Mutations in a minibinder designed against a calponin-homology domain

The site posed a problem of mixed chemistry: a largely helical surface on which aromatic and aliphatic side chains lay beside arginine, lysine and glutamate. A binder had to cover the nonpolar parts while accommodating the neighboring charges. The target was a calponin-homology (CH) domain-containing protein from Amniota, and the binder was a 77-residue helical minibinder. All structures and binding outcomes here came from computation, not experiment.

Target sequence: QGGARWLIPLVTWVKTFGQFGSGSQDNLTMYMDLGDCIFLNQIMLQIDPRPTNQRINKHVNNDVNLCIQNLTILVRNIKTYYQEVLQQLIVMNLPNVLMIVREPLSGKSMEEIRKVLLLVMGCAV

Starting design: MLRIRRRRRRLIIYKVLGEEAEKAFLRMLLELAKEELEEVIKKNTNDKNKKDIIDKKNELEFILSIAKRIKKALKKQ

Co-folded model of the target and the binder:
Amino acid sequence: QGGARWLIPLVTWVKTFGQFGSGSQDNLTMYMDLGDCIFLNQIMLQIDPRPTNQRINKHVNNDVNLCIQNLTILVRNIKTYYQEVLQQLIVMNLPNVLMIVREPLSGKSMEEIRKVLLLVMGCAV
Amino acid sequence: MLRIRRRRRRLIIYKVLGEEAEKAFLRMLLELAKEELEEVIKKNTNDKNKKDIIDKKNELEFILSIAKRIKKALKKQ
Repeated sequence: QGGARWLIPLVTWVKTFGQFGSGSQDNLTMYMDLGDCIFLNQIMLQIDPRPTNQRINKHVNNDVNLCIQNLTILVRNIKTYYQEVLQQLIVMNLPNVLMIVREPLSGKSMEEIRKVLLLVMGCAV
Repeated sequence: MLRIRRRRRRLIIYKVLGEEAEKAFLRMLLELAKEELEEVIKKNTNDKNKKDIIDKKNELEFILSIAKRIKKALKKQ
């Protein structure tokens, strides 16, 4: 629960784009709801609607392999946006997708999903 | 032309947040950066894993760059 404090401001920002998951106010539950990338992809489509971006899987149903695929696709689309649109280098180490999916409640996993949220925010601002 | 449209999209996203919400968000982001800095200082005194320390320093720099862009965007409103 202490690890989720690092996510509070980032999840707060994500919530301004709408409601996702169960609508829970519990920060840990909201963090878990972001892991399938469905809502984060909706945010990225508002930022970068290019048709050349790779599409994610919309019906994940807690399938680990689909979550891995979605995170991989999301990170790739973000990298492409930084390179082709922003023309900026990502100075931060890229997220460890496997850590996020395999150990979703660990402090290390929370640090890695934090990197995903920061990358999305960097696209928006 | 594509570049101009993408910049207008970013500005629209910021306007949806509103000035007070953006200020509150900036304060929360700076609090995250402060906590990250404190963690880096603690690891430099207690932990010899230099790769993890470098990773956190790079993340802090990224957070601060975002905060600067948000602060700049708020002044243009």

Each variant was made from, and compared with, the best design so far. Residues belong to the binder unless assigned to the target.

1. Swapping in R9F, L32H, E36L and E59D gave a weaker predicted binder. E36 and E59 had both formed salt bridges with target R114, which neither the uncharged leucine nor the shorter aspartate kept. F9 reached target I47 and H32 hydrogen-bonded to target W6, but the binder shifted and D55 lost target K115. Lost charge pairing plausibly contributed, although no mutation was isolated.

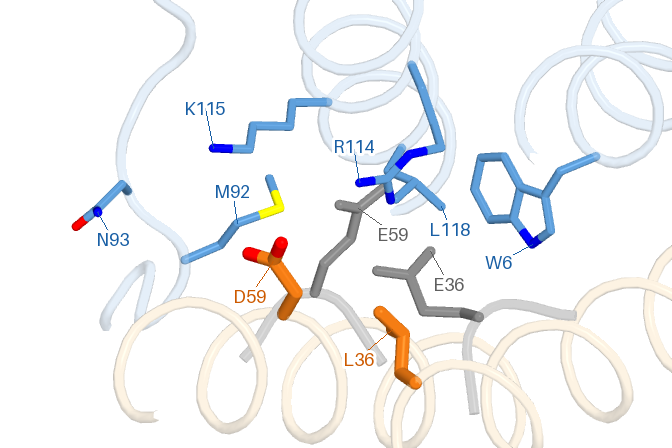
E59D and E36L near target W6, M92, R114 and L118, with old side chains gray, new ones orange and target residues blue. Here and below, any dashes link polar atoms that lie close in one sampled model; the discussion ignores those that don't recur across predictions.

2. The R9H, E59Y variant showed essentially unchanged predicted binding and was not kept. Position 9 remained marginal to the interface. Y59 still lay against target M92 and L118, added target K115, and replaced the salt bridge to target R114 with a hydrogen bond. A long polar side chain could apparently stand in for the charge.

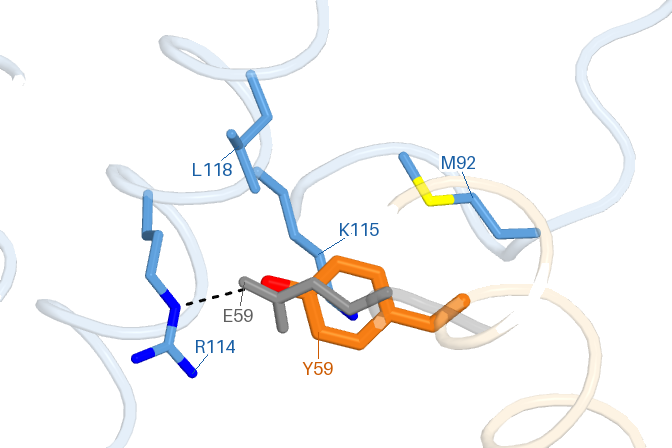
E59Y with target M92, R114, K115 and L118.

3. The binder with F62K and I66R was predicted to fall far short of the best design so far, and no reliable complex was obtained. In helix 3, F62 had nestled among target Y82, V91, M92, L118 and L119, and I66 against target L118, M121 and G122. Placing positive charges on this nonpolar surface was probably too costly.

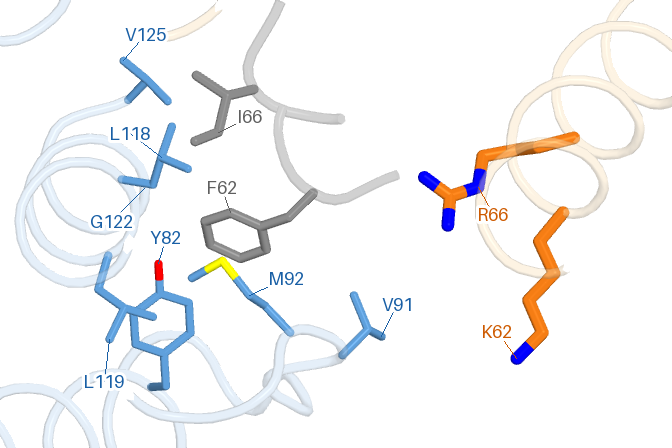
F62K and I66R laid onto the earlier pose, near target Y82, M92, L118 and G122.

4. The effect of R10K on predicted binding was neutral, and R10 stayed. The arginine had touched target A124, whereas the lysine found no steady partner in a shifted pose, suggesting that this contact was dispensable.

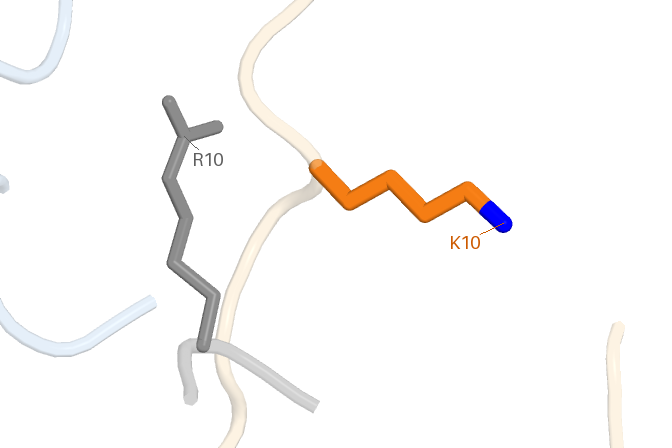
R10K, with the old binder laid onto the new pose and no target residue close enough to draw.

5. Together, F25Q, L29F, L32E and I63A were computed to be neutral and were not kept. Q25 retained target P9 but gave up target W13 and M121. F29 spread across target W6, P9, L10 and L118, where leucine had made only glancing contact. E32 stayed against target W6, and A63 against target L118. The new ring at 29 may have offset the one removed at 25.

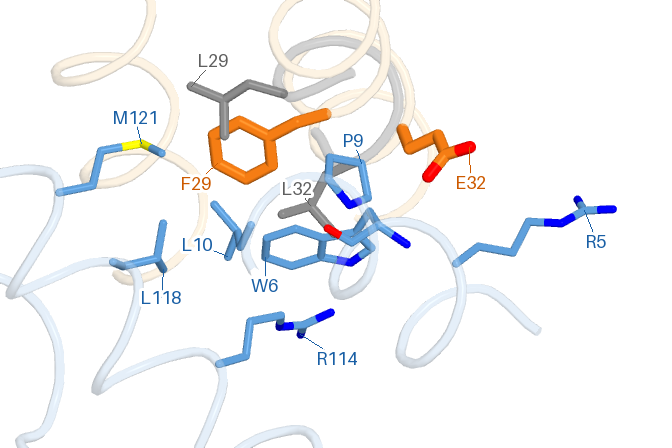
L29F and L32E with target R5, W6, P9, L10 and L118.

6. Swapping in E36D and E39Y left predicted affinity about the same, so neither was adopted. D36 preserved the salt bridge to target R114, added one to target R5 and hydrogen-bonded to target W6. Y39 touched target Q1. Either acid seemed able to serve between these arginines.

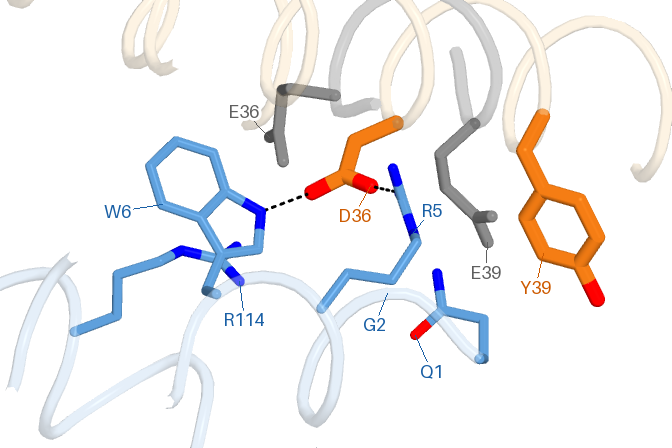
E36D and E39Y with target Q1, R5, W6 and R114.

7. The D55N variant showed reduced predicted binding. Asparagine kept the hydrogen bond to target N93 but lost the salt bridge to target K115, and the binder shifted. Because the side chains are nearly the same size, the result suggested that this charge pair outweighed any repulsion from nearby target E112.

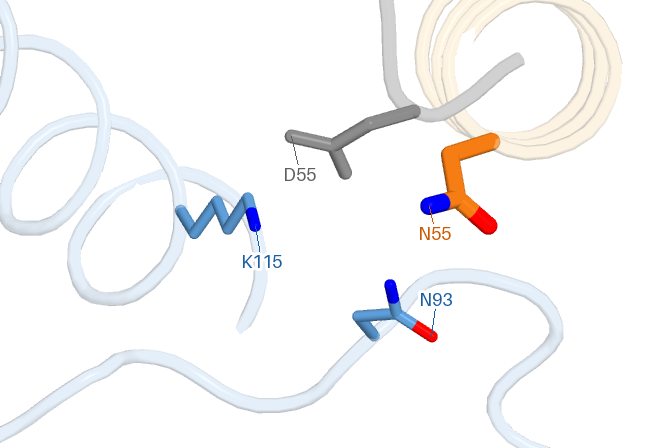
D55N with target N93 and K115.

8. The binder with R9Q, E36K, I63P and I66A did far worse in prediction, yielding no dependable pose. Likely causes included a proline disrupting helix 3 where I63 had met target L118, an alanine withdrawing nonpolar bulk at 66, and a lysine replacing an acidic partner of target R114. Their effects could not be separated.

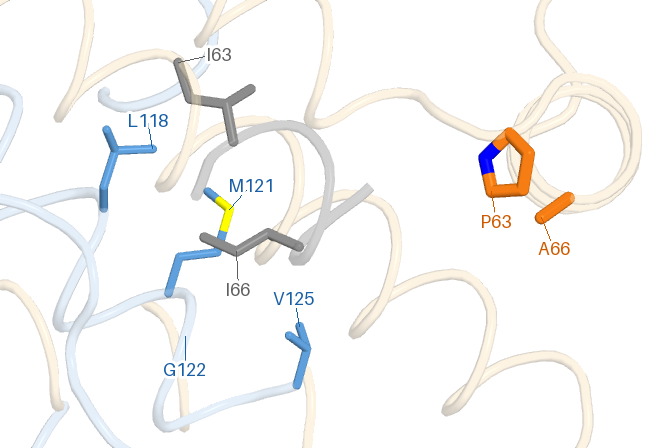
I66A and I63P laid onto the earlier pose, with target L118, M121, G122 and V125.

9. The effect of Y14Q and N58L on predicted binding was favorable, and both were carried forward. Q14 gave up the tyrosine's contact with target V125, while L58, like the asparagine, only brushed target V91, M92 and N93. The pose shifted and A33 met target W6, but the contacts did not clearly explain the gain.

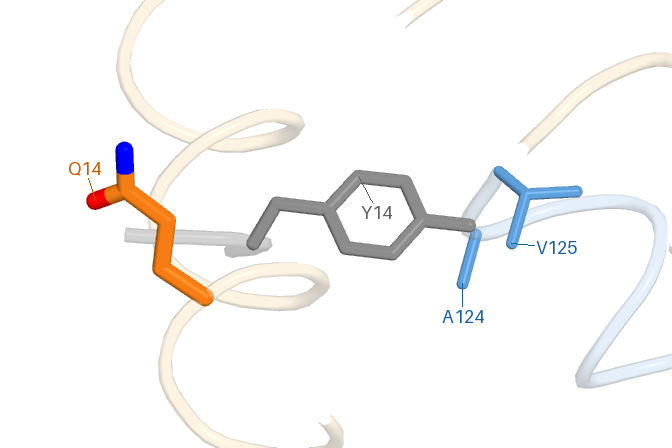
Y14Q with target A124 and V125.

10. The set I12Y, K15T, L26F and M28G improved predicted binding and became the best design so far. F26 reached target M121, where leucine had made no steady contact, and an aromatic ring suits methionine's flexible, polarizable side chain. G28 relinquished target P9, Y12 only grazed target T16 where isoleucine had touched target F17, and position 15 stayed off the target. F26 was a plausible contributor but was not tested alone.

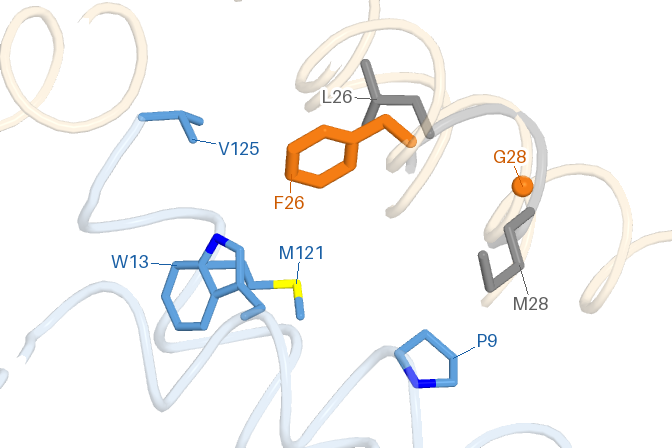
L26F and M28G with target P9, W13, M121 and V125.

11. Swapping in L60M gave a stronger predicted binder, and the mutation was kept. Neither side chain touched the target steadily, so any benefit was presumably indirect, perhaps through the packing of helix 3 within the binder.

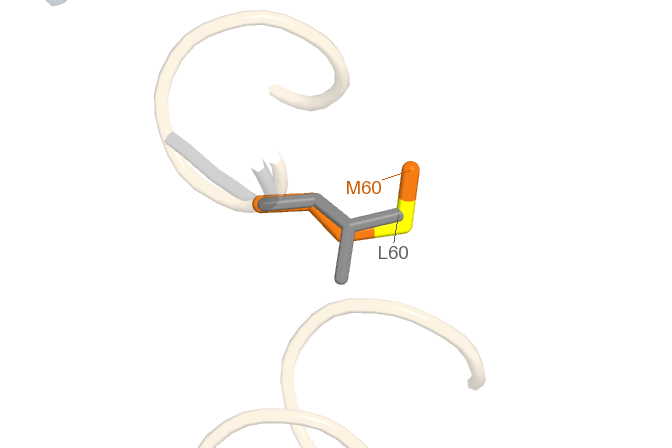
L60M, with no target residue close enough to draw.

12. The F25M variant showed greatly reduced predicted binding. Methionine kept target W13 and M121 but lost target P9. As the binder shifted, F26 left target M121 and V125, and L29 left target W6. The rigid ring had probably helped seat helix 2; its removal had been tolerated in variant 5, but on an earlier design and alongside L29F.

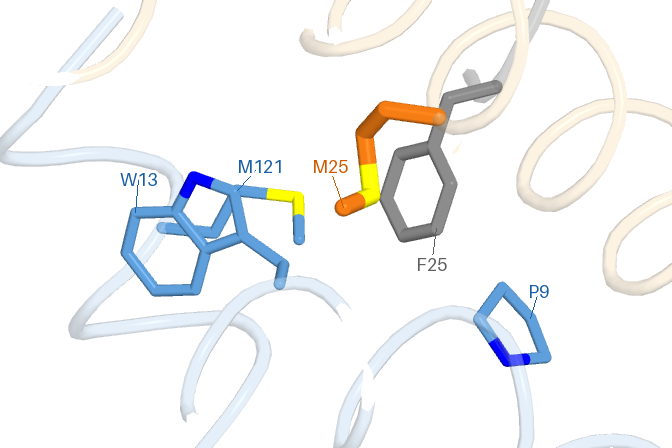
F25M with target P9, W13 and M121.

13. The binder with R6L, R9H, E22D and E36F was predicted to trail the best design so far by a wide margin. By this stage R9 lay against target I47 and hydrogen-bonded to the backbone of target C123, A124 and V125. Histidine lost these interactions, which R9 had lacked when the same mutation appeared in variant 2. L6 also left target V85, and F36 could not form a salt bridge with target R114, so R9H was not the only suspect. Position 22 was peripheral.

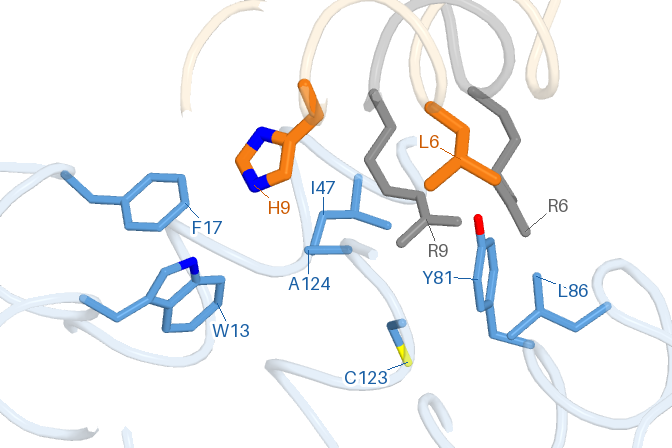
R9H and R6L with target W13, I47, C123 and A124.

14. The effect of L32E on predicted binding was strongly detrimental. Leucine had rested against target R5 and W6. Glutamate hydrogen-bonded to target W6 and paired with target R114, but approached target E111, and in the shifted pose F25 lost target W13 and M121. The new polar contacts apparently did not repay this displacement. The mutation had been tolerated in variant 5, where helix 2 was packed differently.

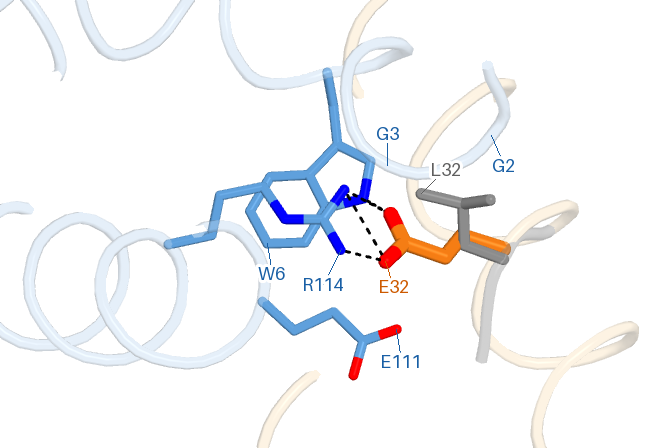
L32E near target W6, E111 and R114, with the old binder laid onto the new pose.

15. D55E with F62D proved highly unfavorable in prediction. E55 kept the salt bridge to target K115 but lost the hydrogen bond to target N93. D62 hydrogen-bonded to the backbone of target V91 and M92 while abandoning target Y82, L118 and L119. As in variant 3, a charge seemed a poor substitute for the ring, though neither variant changed F62 alone.

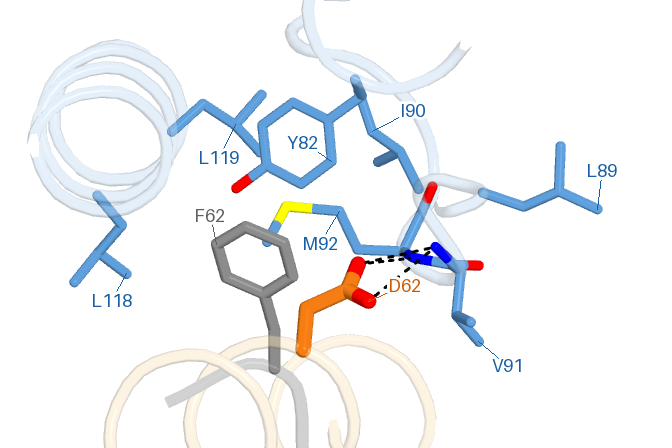
F62D with target Y82, V91, M92, L118 and L119.

16. Swapping in R3W, R6A, F25L and R69S left a much weaker predicted binder. Position 3 stayed off the target, A6 lost target V85, and S69 lost target Q88 and the hydrogen bond to the backbone of target G122. L25 kept the phenylalanine's partners, yet F26 and L29 lost contacts as in variant 12. Either the smaller side chain at 25 or the missing arginines could have unsettled the pose.

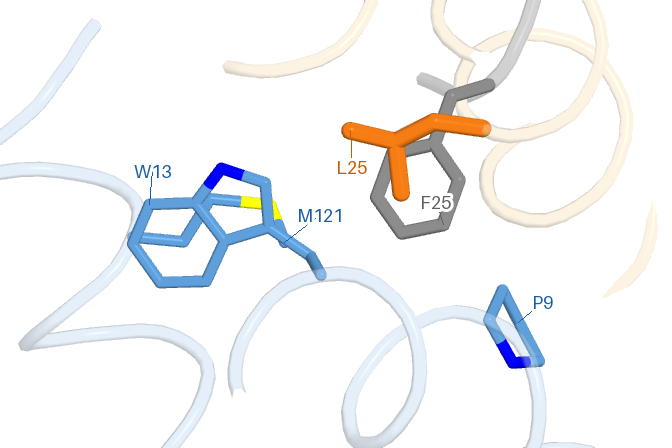
F25L with target P9, W13 and M121.

17. The V16R variant showed reduced predicted binding. Valine in helix 1 had sat against target T16, which arginine scarcely reached. A compact nonpolar side chain probably fitted the threonine better than a long charged one.

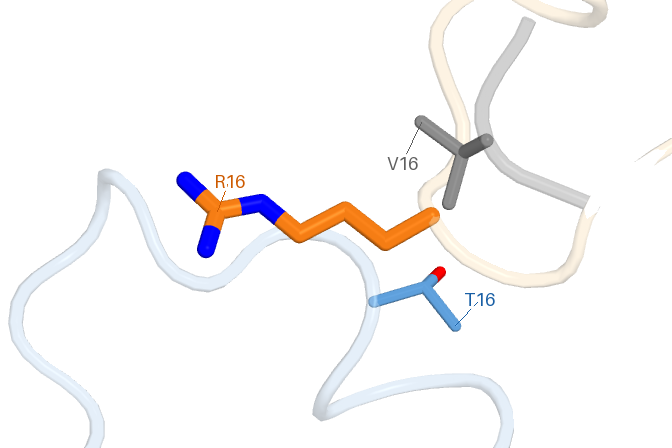
V16R with target T16.

18. The binder with G28F was predicted to underperform the best design so far by a large margin. Where glycine had made no contact, phenylalanine met target W6, P9 and L10, but F26 lost target M121 and V125, and L29 lost target W6. The bulky ring appeared to add its own contacts at its neighbors' expense.

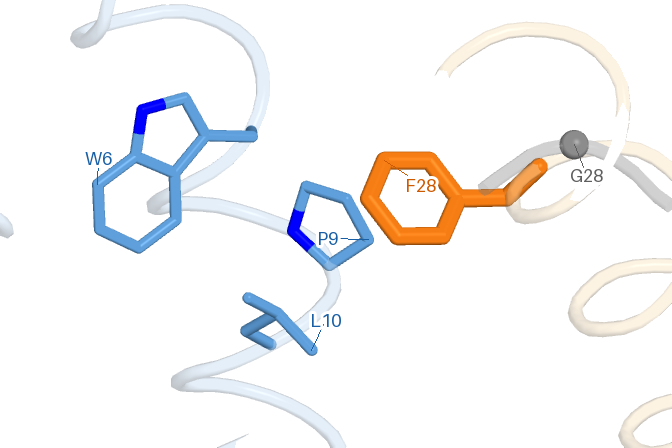
G28F with target W6, P9 and L10.

The best design overall was variant 11, which carried I12Y, Y14Q, K15T, L26F, M28G, N58L and L60M. Its predicted binding was far better than that of the starting design, and its interface was modelled with confidence.

Final design: MLRIRRRRRRLYIQTVLGEEAEKAFFRGLLELAKEELEEVIKKNTNDKNKKDIIDKKLEMEFILSIAKRIKKALKKQ

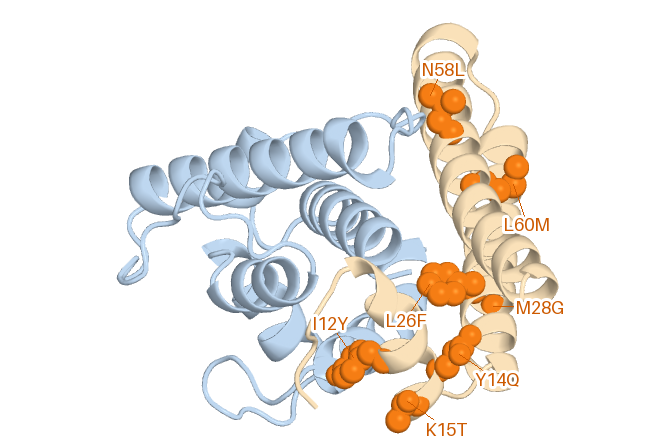
The final complex, with the target pale blue, the binder pale orange and side chains that differ from the start as orange spheres.

The predictions favored a nonpolar center built from two helices. From helix 2, aromatic F25 and F26 covered target P9, W13, M121 and V125, with L29 and L32 against target W6 and a small residue at 28. From helix 3, F62 occupied the patch around target Y82, M92 and L118, and aliphatic I66 lay over target M121 and G122.

At the rim, the favored design placed an acid at 55 for target K115, a compact side chain at 16 for target T16, and arginines at 9 and 69 that reached the target backbone between G122 and V125. Glutamates at 36 and 59 paired with target R114, although aspartate at 36 and tyrosine at 59 were tolerated in earlier combinations. Methionine was preferred to leucine at 60, away from the interface.

In the final design, the predictions argued against methionine at 25, a bulky ring at 28, glutamate at 32 and arginine at 16. Variants with several mutations also warned against charges at 62 or 66 and proline within helix 3. New contacts did not help when they came at the cost of the existing nonpolar packing.